Biochemist: The target is thymocyte nuclear protein 1, and the binder is a nanobody.

Target sequence: MAERRYWLFKSEPTNYSFQDLLGEEDRTAEWDGVRNYQVRNFMRDEMKVGDGVLFYHSSAKPTAVMGTATVVKEAYPDSTAWEPGAKYYDPKSNPDDPTWLMVDILADQEFNRPVTLQEIKKNPKLQGMMVVKRGVRISIQPVSKEDWDEIIALGMEGQPNS

Starting nanobody: EVQLVESGGGVVQPGRSLRLSCAASGFTEGDVRDHWVRQAPGKGLEWIGNIRHGGRTKYNPSLKSLVTISRDDSTNTLYLQMNSLRAEDTAIYYCARIIILPVRTKYRGRESWGKGTLVTVSS

In silico complex, binder last:
Amino acid sequence: MAERRYWLFKSEPTNYSFQDLLGEEDRTAEWDGVRNYQVRNFMRDEMKVGDGVLFYHSSAKPTAVMGTATVVKEAYPDSTAWEPGAKYYDPKSNPDDPTWLMVDILADQEFNRPVTLQEIKKNPKLQGMMVVKRGVRISIQPVSKEDWDEIIALGMEGQPNS
Amino acid sequence: EVQLVESGGGVVQPGRSLRLSCAASGFTEGDVRDHWVRQAPGKGLEWIGNIRHGGRTKYNPSLKSLVTISRDDSTNTLYLQMNSLRAEDTAIYYCARIIILPVRTKYRGRESWGKGTLVTVSS
């Protein structure tokens, strides 16, 4: 069987937060709006149902991993590419051969506390993570099992938020 | 082949509400995503929002407090409720249906558009 993969998904919380995901009726959301070819290819070629997701708030206070989610639907056309006048409209995306794809994710575990980027940068075990490396600008990044386990351990320290 | 017909447009005073309807006919299979889009005089198309599987909706952030999209699957009818109408809401309002279909090992989209219904907000 294929081994479980792990990913970090970046989202600006003013656009879509982990709390927004937790508030969805089935705690499931379509991860639309990807317009980077490398990220599209990750979704198309590598991402599978059951893969783990670190939900990361970017450009935020705090900039941090907030919790986990699971991929529950593999890549399929991102119909936001065909919404004229919408933010993610792409008139060059042919419906007969769609350029842009999305996946669905289901919220799993809200962390007891955020695992901040500053904390990750200071943790010797996590220096291999793409999120701490200079020049990495992609919004979906692969994560090793070892880094996944460490991030979750850190996030589950302390008392649950109220 | 899907056909879409909008109705409910007309002249309305500022501050009032209006509900538009979009009747869909024809055979459909697949993942159906219905949209409202508008075009003000001399302007480009402005996406209002959509409704998808399970009644899930998404809205243009600039309009989300003013509009509600719903769909009645038993009558195959899409609705747009607009509240607190302003002069800048004057536009032709279109409905569109996007269908996502699996074809062999990949997916394809199909889209159909209505002809539009005019809403004029005038004191």
């Amino acid at each position: 069987m294929a081994e479980r993969r792990y990913w970090l998904f970046k989202s600006e919380p003013t656009n879509y937060s982990f709390q927004d995901l937790l508030g969805e009726e089935d705690r499931t959301a379509e991860w639309d709006g990807v317009r980077n070819y490398q990220v599209r290819n990750f979704m198309r070629d590598e991402m599978k149902v059951g893969d783990g997701v670190l939900f990361y708030h970017s450009s935020a206070k705090p900039t941090a991993v907030m919790g986990t989610a699971t991929v529950v639907k593999e890549a399929y056309p991102d119909s936001t590419a065909w919404e004229p006048g919408a933010k993610y409209y792409d008139p060059k995306s042919n419906p007969d051969d769609p350029t842009w794809l999305m996946v669905d994710i289901l919220a799993d575990q809200e962390f007891n506390r955020p695992v901040t980027l500053q904390e990750i940068k200071k943790n010797p075990k996590l220096q291999g993570m793409m999120v701490v490396k200079r020049g990495v600008r992609i919004s979906i990044q692969p994560v090793s099992k070892e880094d996944w386990d460490e991030i979750i351990a850190l996030g589950m320290e302390g008392q649950p938020n109220s | 082949e899907v056909q879409l017909v909008e109705s409910g447009g007309g002249v309305v005073q500022p501050g009032r509400s209006l509900r538009l309807s979009c009747a869909a006919s024809g055979f459909t299979e697949g993942d159906v995503r219905d949209h409202w889009v508008r075009q003000a005089p001399g302007k480009g198309l402005e996406w209002i929002g959509n409704i998808r599987h399970g009644g899930r909706t998404k809205y243009n952030p600039s309009l989300k407090s003013l509009v509600t999209i719903s769909r009645d699957d038993s009558t195959n009818t899409l609705y747009l409720q607009m509240n607190s109408l302003r002069a800048e809401d004057t536009a032709i309002y279109y409905c569109a249906r996007i269908i996502i279909l699996p074809v062999r090992t990949k997916y394809r989209g199909r889209e159909s558009w209505g002809k539009g219904t005019l809403v004029t907000v005038s004191s």

What is the site like?

Structural biologist: It is mostly loops, with acidic residues alongside prolines and aromatic rings. Every structure I describe, like every gain or loss, is computed rather than measured. Numbering runs sequentially along each chain, with no antibody scheme.

Biochemist: In the binder's CDR2, Arg56 forms a salt bridge with target Glu24. Should I expect tyrosine in its place to leave binding intact, or change it?

Structural biologist: Change it, much for the worse, the prediction says. No reliable pose emerges, possibly because neutral tyrosine cannot replace the charge pairing.

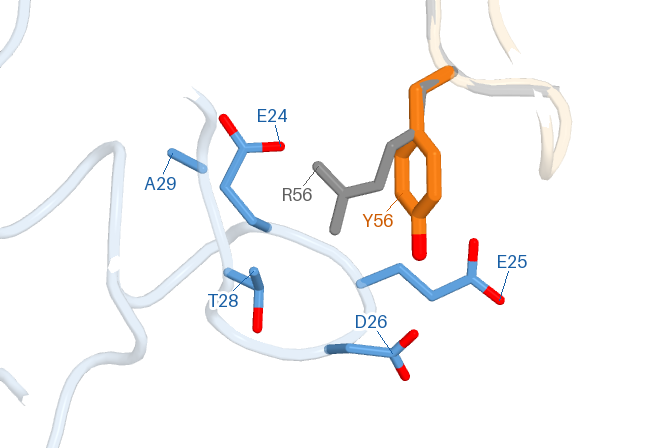
Tyrosine (orange) in place of Arg56 (gray) is overlaid on the earlier pose near target Glu24 and Asp26 (blue). These views use one predicted model apiece and draw its polar contacts as dashes; only those that persist from model to model count as bonds in the text.

Biochemist: Up, down or flat: predicted binding with glutamine in place of that salt-bridging Arg56?

Structural biologist: Far down, with the binder's placement uncertain. Glutamine can form hydrogen bonds, so polarity alone seems insufficient.

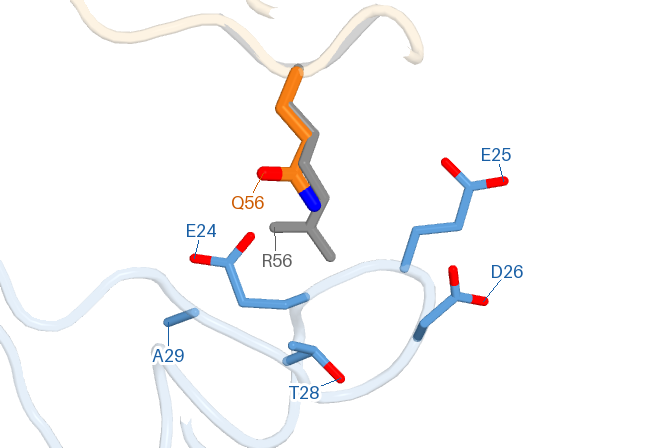
Glutamine in place of Arg56 is overlaid on the earlier pose near target Glu24 and Asp26.

Biochemist: Arg110 in CDR3 has no steady target contact. Predict how serine in its place shifts affinity.

Structural biologist: Downward; predicted affinity drops sharply, and no convincing complex forms. Direct contacts don't explain this.

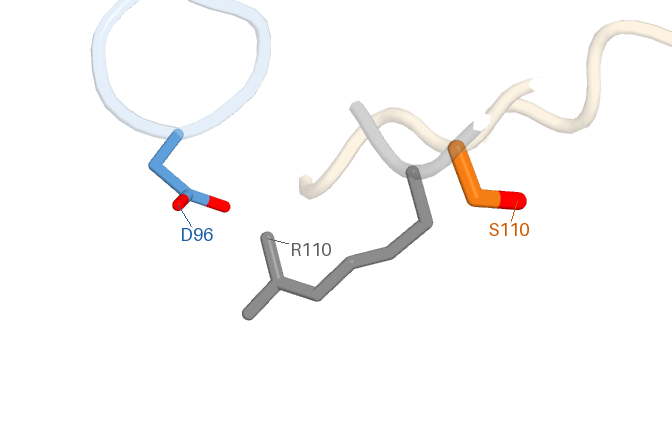
Serine in place of Arg110 is shown with target Asp96.

Biochemist: Ile100 in CDR3 rests against target Pro77. Weaker or stronger with proline in its place?

Structural biologist: Much weaker, as modelled, with no dependable pose. Proline may distort the loop while removing a useful hydrophobic contact.

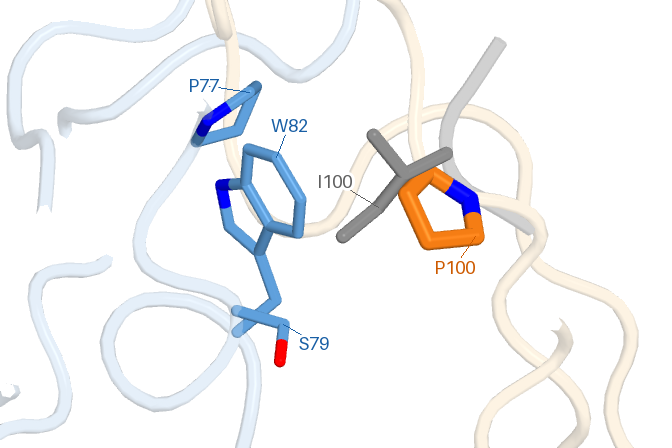
Proline in place of Ile100 is overlaid on the earlier pose near target Pro77, Ser79 and Trp82.

Biochemist: Ile98 in CDR3 lies against target Trp82. Which way does computed affinity move with alanine in its place?

Structural biologist: Steeply downward, leaving the interface unresolved. A methyl group is probably too small to cover the ring.

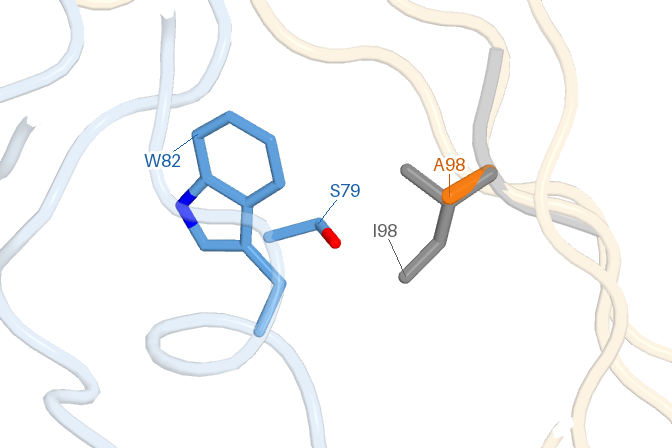
Alanine in place of Ile98 is overlaid on the earlier pose near target Ser79 and Trp82.

Biochemist: Should I expect asparagine in place of binder Arg110, which lacks a steady partner, to change binding?

Structural biologist: Yes, predicted binding is far worse, with no settled pose. Two neutral replacements now suggest that positive charge helps near this acidic surface.

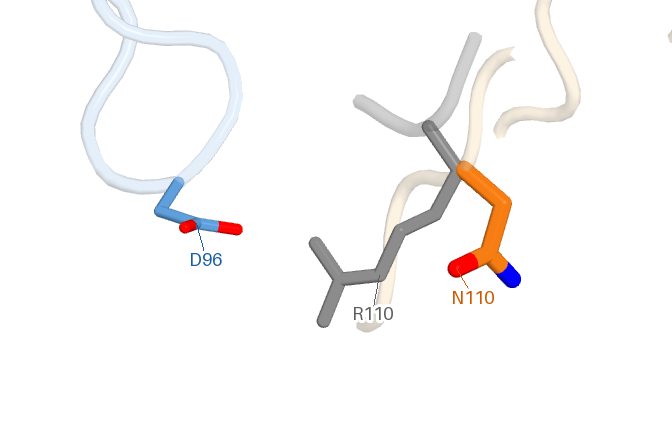
Asparagine in place of Arg110 is overlaid on the earlier pose near target Asp96.

Biochemist: Gly109 in CDR3 hydrogen-bonds to target Pro95, backbone to backbone. Up, down or flat with tyrosine in its place?

Structural biologist: Predicted binding is down, and the mutant's contacts are uncertain. Glycine's small size or flexibility may let the backbones meet.

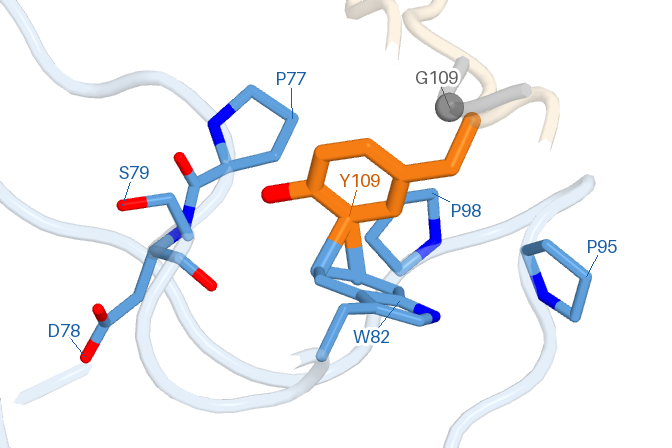
Tyrosine in place of Gly109 is shown with target Trp82, Pro95 and Pro98.

Biochemist: Predict the shift in affinity with proline in place of binder Ile98, the partner of target Trp82.

Structural biologist: A large drop is expected, with no trustworthy arrangement. Proline probably both shortens the reach to the ring and strains the backbone.

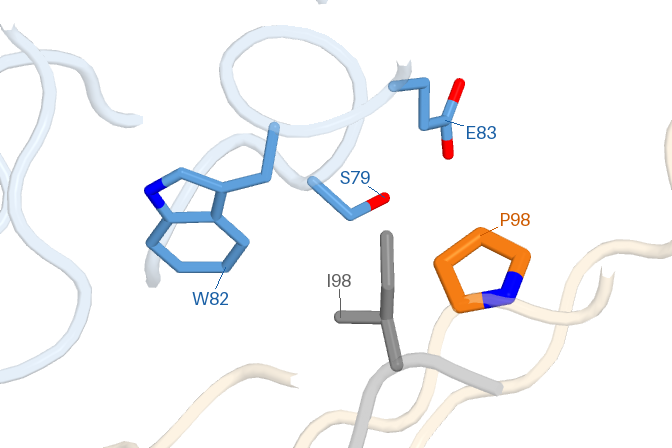
Proline in place of Ile98 is shown with target Ser79, Trp82 and Glu83.

Biochemist: Tyr107 in CDR3 sits against target Tyr76 and Pro77. Weaker or stronger with tryptophan in its place?

Structural biologist: Stronger in the prediction, making this the best design so far and the base for further mutations. Tryptophan keeps both partners, and its larger ring may cover them better.

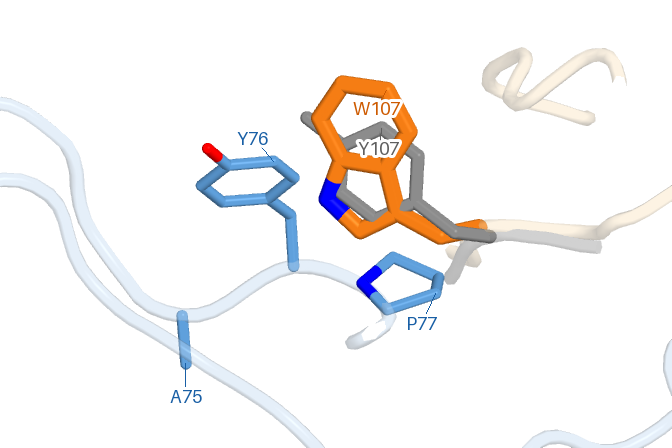
Tryptophan in place of Tyr107 is shown with target Tyr76 and Pro77.

Biochemist: Binder Arg56 now pairs with target Glu24 and hydrogen-bonds to the backbone of target Thr28. Where does affinity move with asparagine in its place?

Structural biologist: Far downward, as computed, without a clear pose. Like the other replacements, asparagine lacks the long, charged side chain apparently needed here.

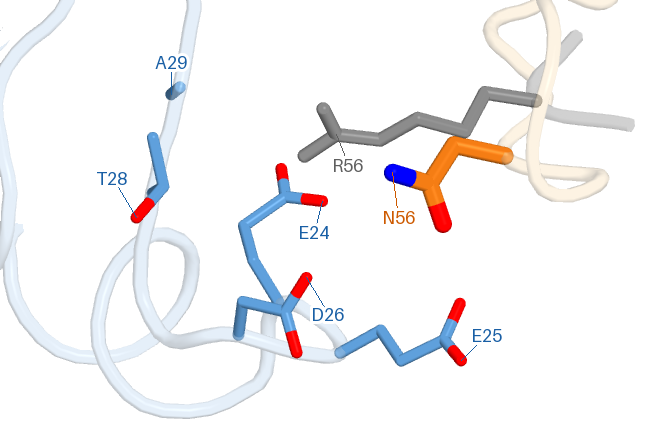
Asparagine in place of Arg56 is shown with target Glu24, Asp26 and Thr28.

Biochemist: In this design, binder Arg110 only grazes target Pro95. Should serine in its place leave binding intact here?

Structural biologist: No, modelled binding is again far worse and the pose doubtful. So faint a contact hardly explains that; lost charge might.

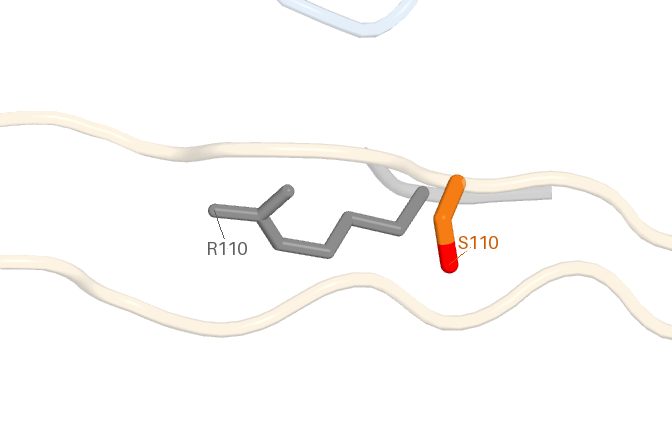
Serine in place of Arg110 is shown with no target residue close enough to draw.

Biochemist: Arg108 in CDR3 hydrogen-bonds to the backbone of target Asp96. Up, down or flat with asparagine in its place?

Structural biologist: Predicted binding is far down, with no well-defined complex. Asparagine may fall short of that backbone, and it removes a positive charge beside an acidic loop.

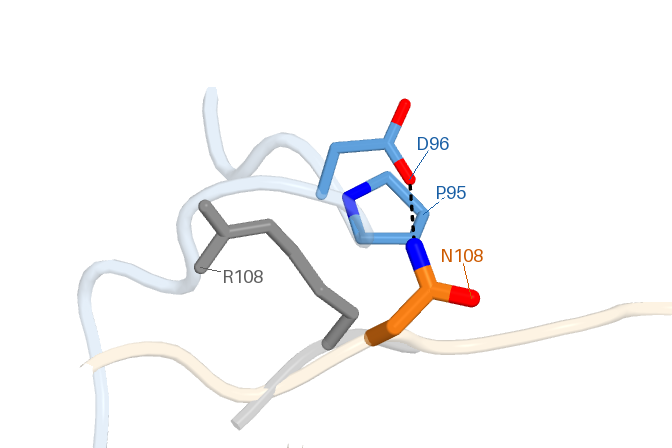
Asparagine in place of Arg108 is shown with target Pro95 and Asp96.

Biochemist: Arg33 in CDR1 makes a salt bridge with target Glu30. Predict the shift with methionine in its place.

Structural biologist: Downward; expected affinity falls greatly, and the binder cannot be placed reliably. Methionine is long but neutral, which points to charge again.

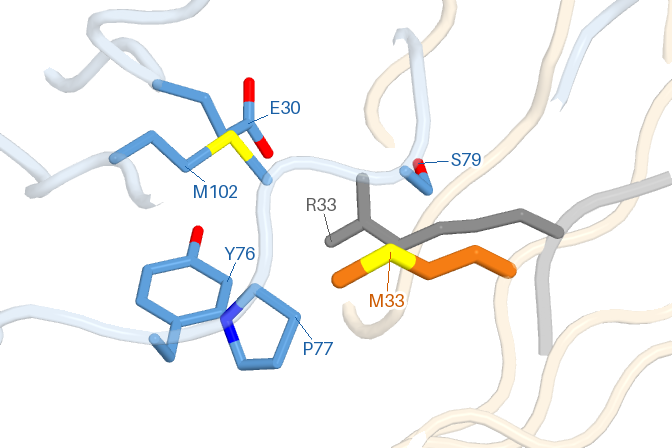
Methionine in place of Arg33 is shown with target Glu30, Tyr76 and Met102.

Biochemist: Weaker or stronger: alanine in place of binder Trp107, which covers target Tyr76 and Pro77?

Structural biologist: Far weaker, by prediction, with the pose undetermined. That patch seems to reward a broad aromatic face.

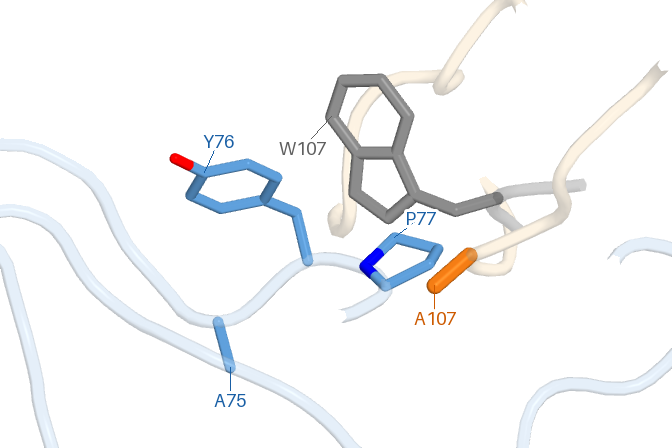
Alanine in place of Trp107 is shown with target Tyr76 and Pro77.

Biochemist: Glu111 in CDR3 touches target Pro95. Which way does predicted affinity move with leucine in its place?

Structural biologist: Strongly upward, so this becomes the best design so far. Leucine contacts both Pro95 and Trp82 on the target, and binder Ile100 gains contact with target Ser79. A hydrophobic side chain probably suits those rings, and removing a negative charge may ease repulsion.

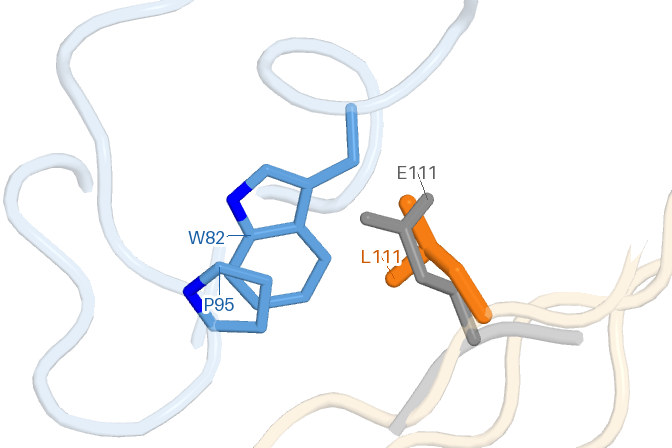
Leucine in place of Glu111 is shown with target Trp82 and Pro95.

Biochemist: Should I expect leucine in place of binder Ile98, still against target Trp82, to change binding?

Structural biologist: Yes, for the worse, as modelled. Leucine touches target Ser79 and Trp82, and framework Trp47 gains a backbone hydrogen bond to target Pro84. But binder Ile100 loses target Ser79, and binder Leu111 loses both partners. The different branching may unsettle its neighbours.

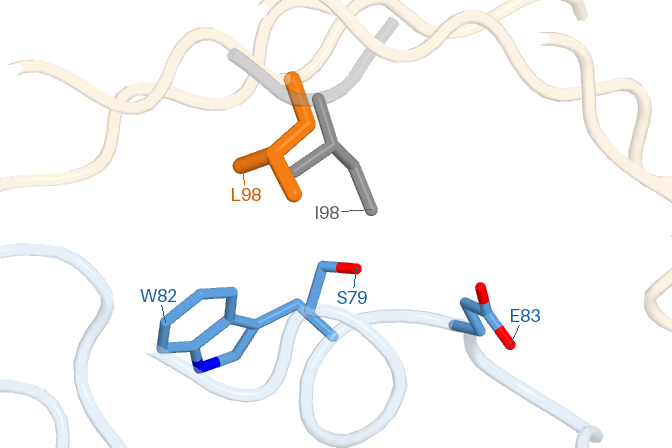
Leucine in place of Ile98 is shown with target Ser79 and Trp82.

Biochemist: Arg52 in CDR2 lies against target Glu30 in a salt bridge. Up, down or flat with asparagine in its place?

Structural biologist: Predicted binding is up, giving a new best design so far. Asparagine still touches that glutamate, now with a hydrogen bond. At target Glu83, binder Trp47 trades packing for a hydrogen bond and binder Asn50 adds packing. Target Ser79 switches from binder Ile100 to Ile98. A compact residue may fit better, since binder Arg33 already pairs with target Glu30.

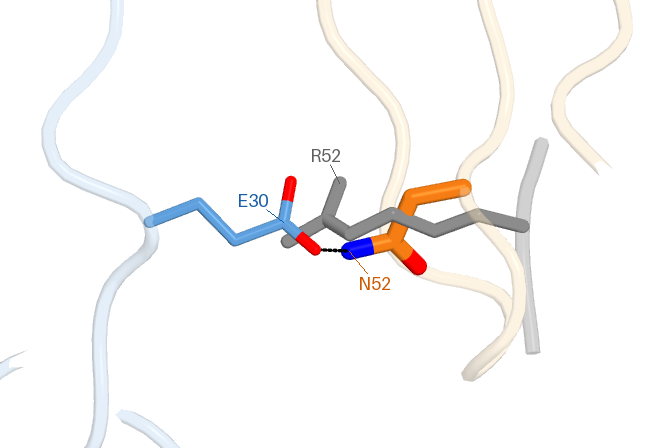
Asparagine in place of Arg52 is shown with target Glu30.

Biochemist: Predict the shift with tyrosine in place of binder Asn52, which hydrogen-bonds to target Glu30.

Structural biologist: Downward; computed affinity drops sharply. Tyrosine touches target Glu30 but hydrogen-bonds to target Asp32 instead. Binder Arg56 gains a salt bridge to target Glu30, while binder Arg110 loses one it had acquired with target Asp96. The bulky ring may shift the whole interface.

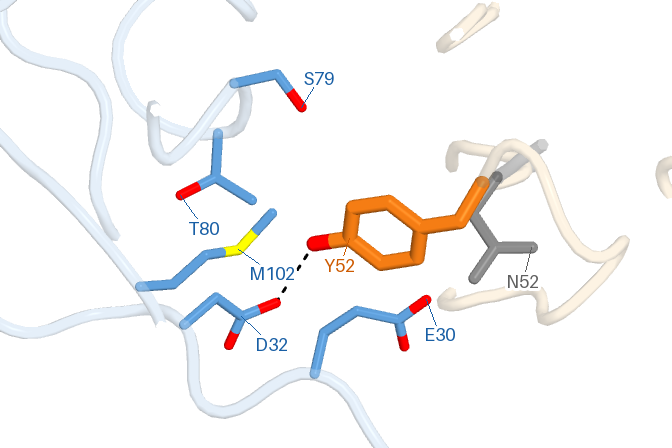
Tyrosine in place of Asn52 is shown with target Glu30 and Asp32.

Biochemist: Which design is best overall?

Structural biologist: The one with tryptophan in place of Tyr107, leucine in place of Glu111 and asparagine in place of Arg52. It is predicted to bind far better than the starting design, with a confidently modelled interface.

Its sequence: EVQLVESGGGVVQPGRSLRLSCAASGFTEGDVRDHWVRQAPGKGLEWIGNINHGGRTKYNPSLKSLVTISRDDSTNTLYLQMNSLRAEDTAIYYCARIIILPVRTKWRGRLSWGKGTLVTVSS

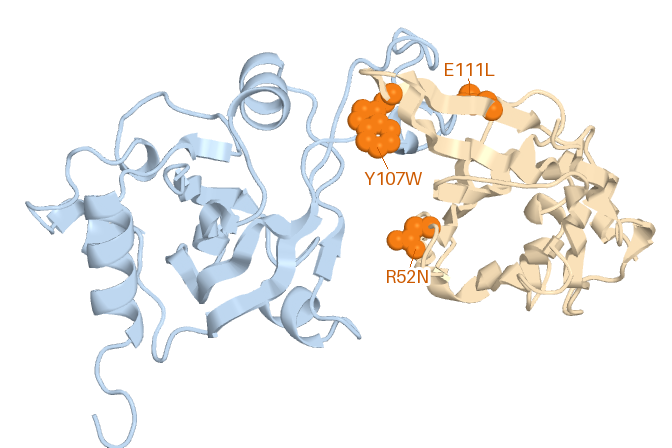
The final complex shows the target in pale blue and the binder in pale orange, with the mutated side chains as orange spheres.

Biochemist: So what does this target want from a binder?

Structural biologist: The predictions favor positive charge facing its acidic residues. In the final model, binder Arg33, Arg56, Lys58 and Lys106 pair with target Glu30, Asp26, Asp32 and Asp97 respectively, while binder Arg108 and Arg110 share target Asp96. Binder position 52 is the exception, preferring compact, polar asparagine.

They also favor well-fitted hydrophobic side chains in CDR3: tryptophan at 107 over target Tyr76 and Pro77, isoleucine at 100 beside that proline, and isoleucine at 98 with leucine at 111 against target Trp82. Binder His35, Leu45, Trp47, Asn50 and Trp113 meet the target loop from Glu83 to Ala86, though they, like the lysines, are untested.

The predictions argue against neutralizing binder positions 33, 56, 108 or 110, putting proline at 98 or 100, shrinking 98 or 107, changing the branching at 98, or placing a bulky ring at 52 or in place of Gly109.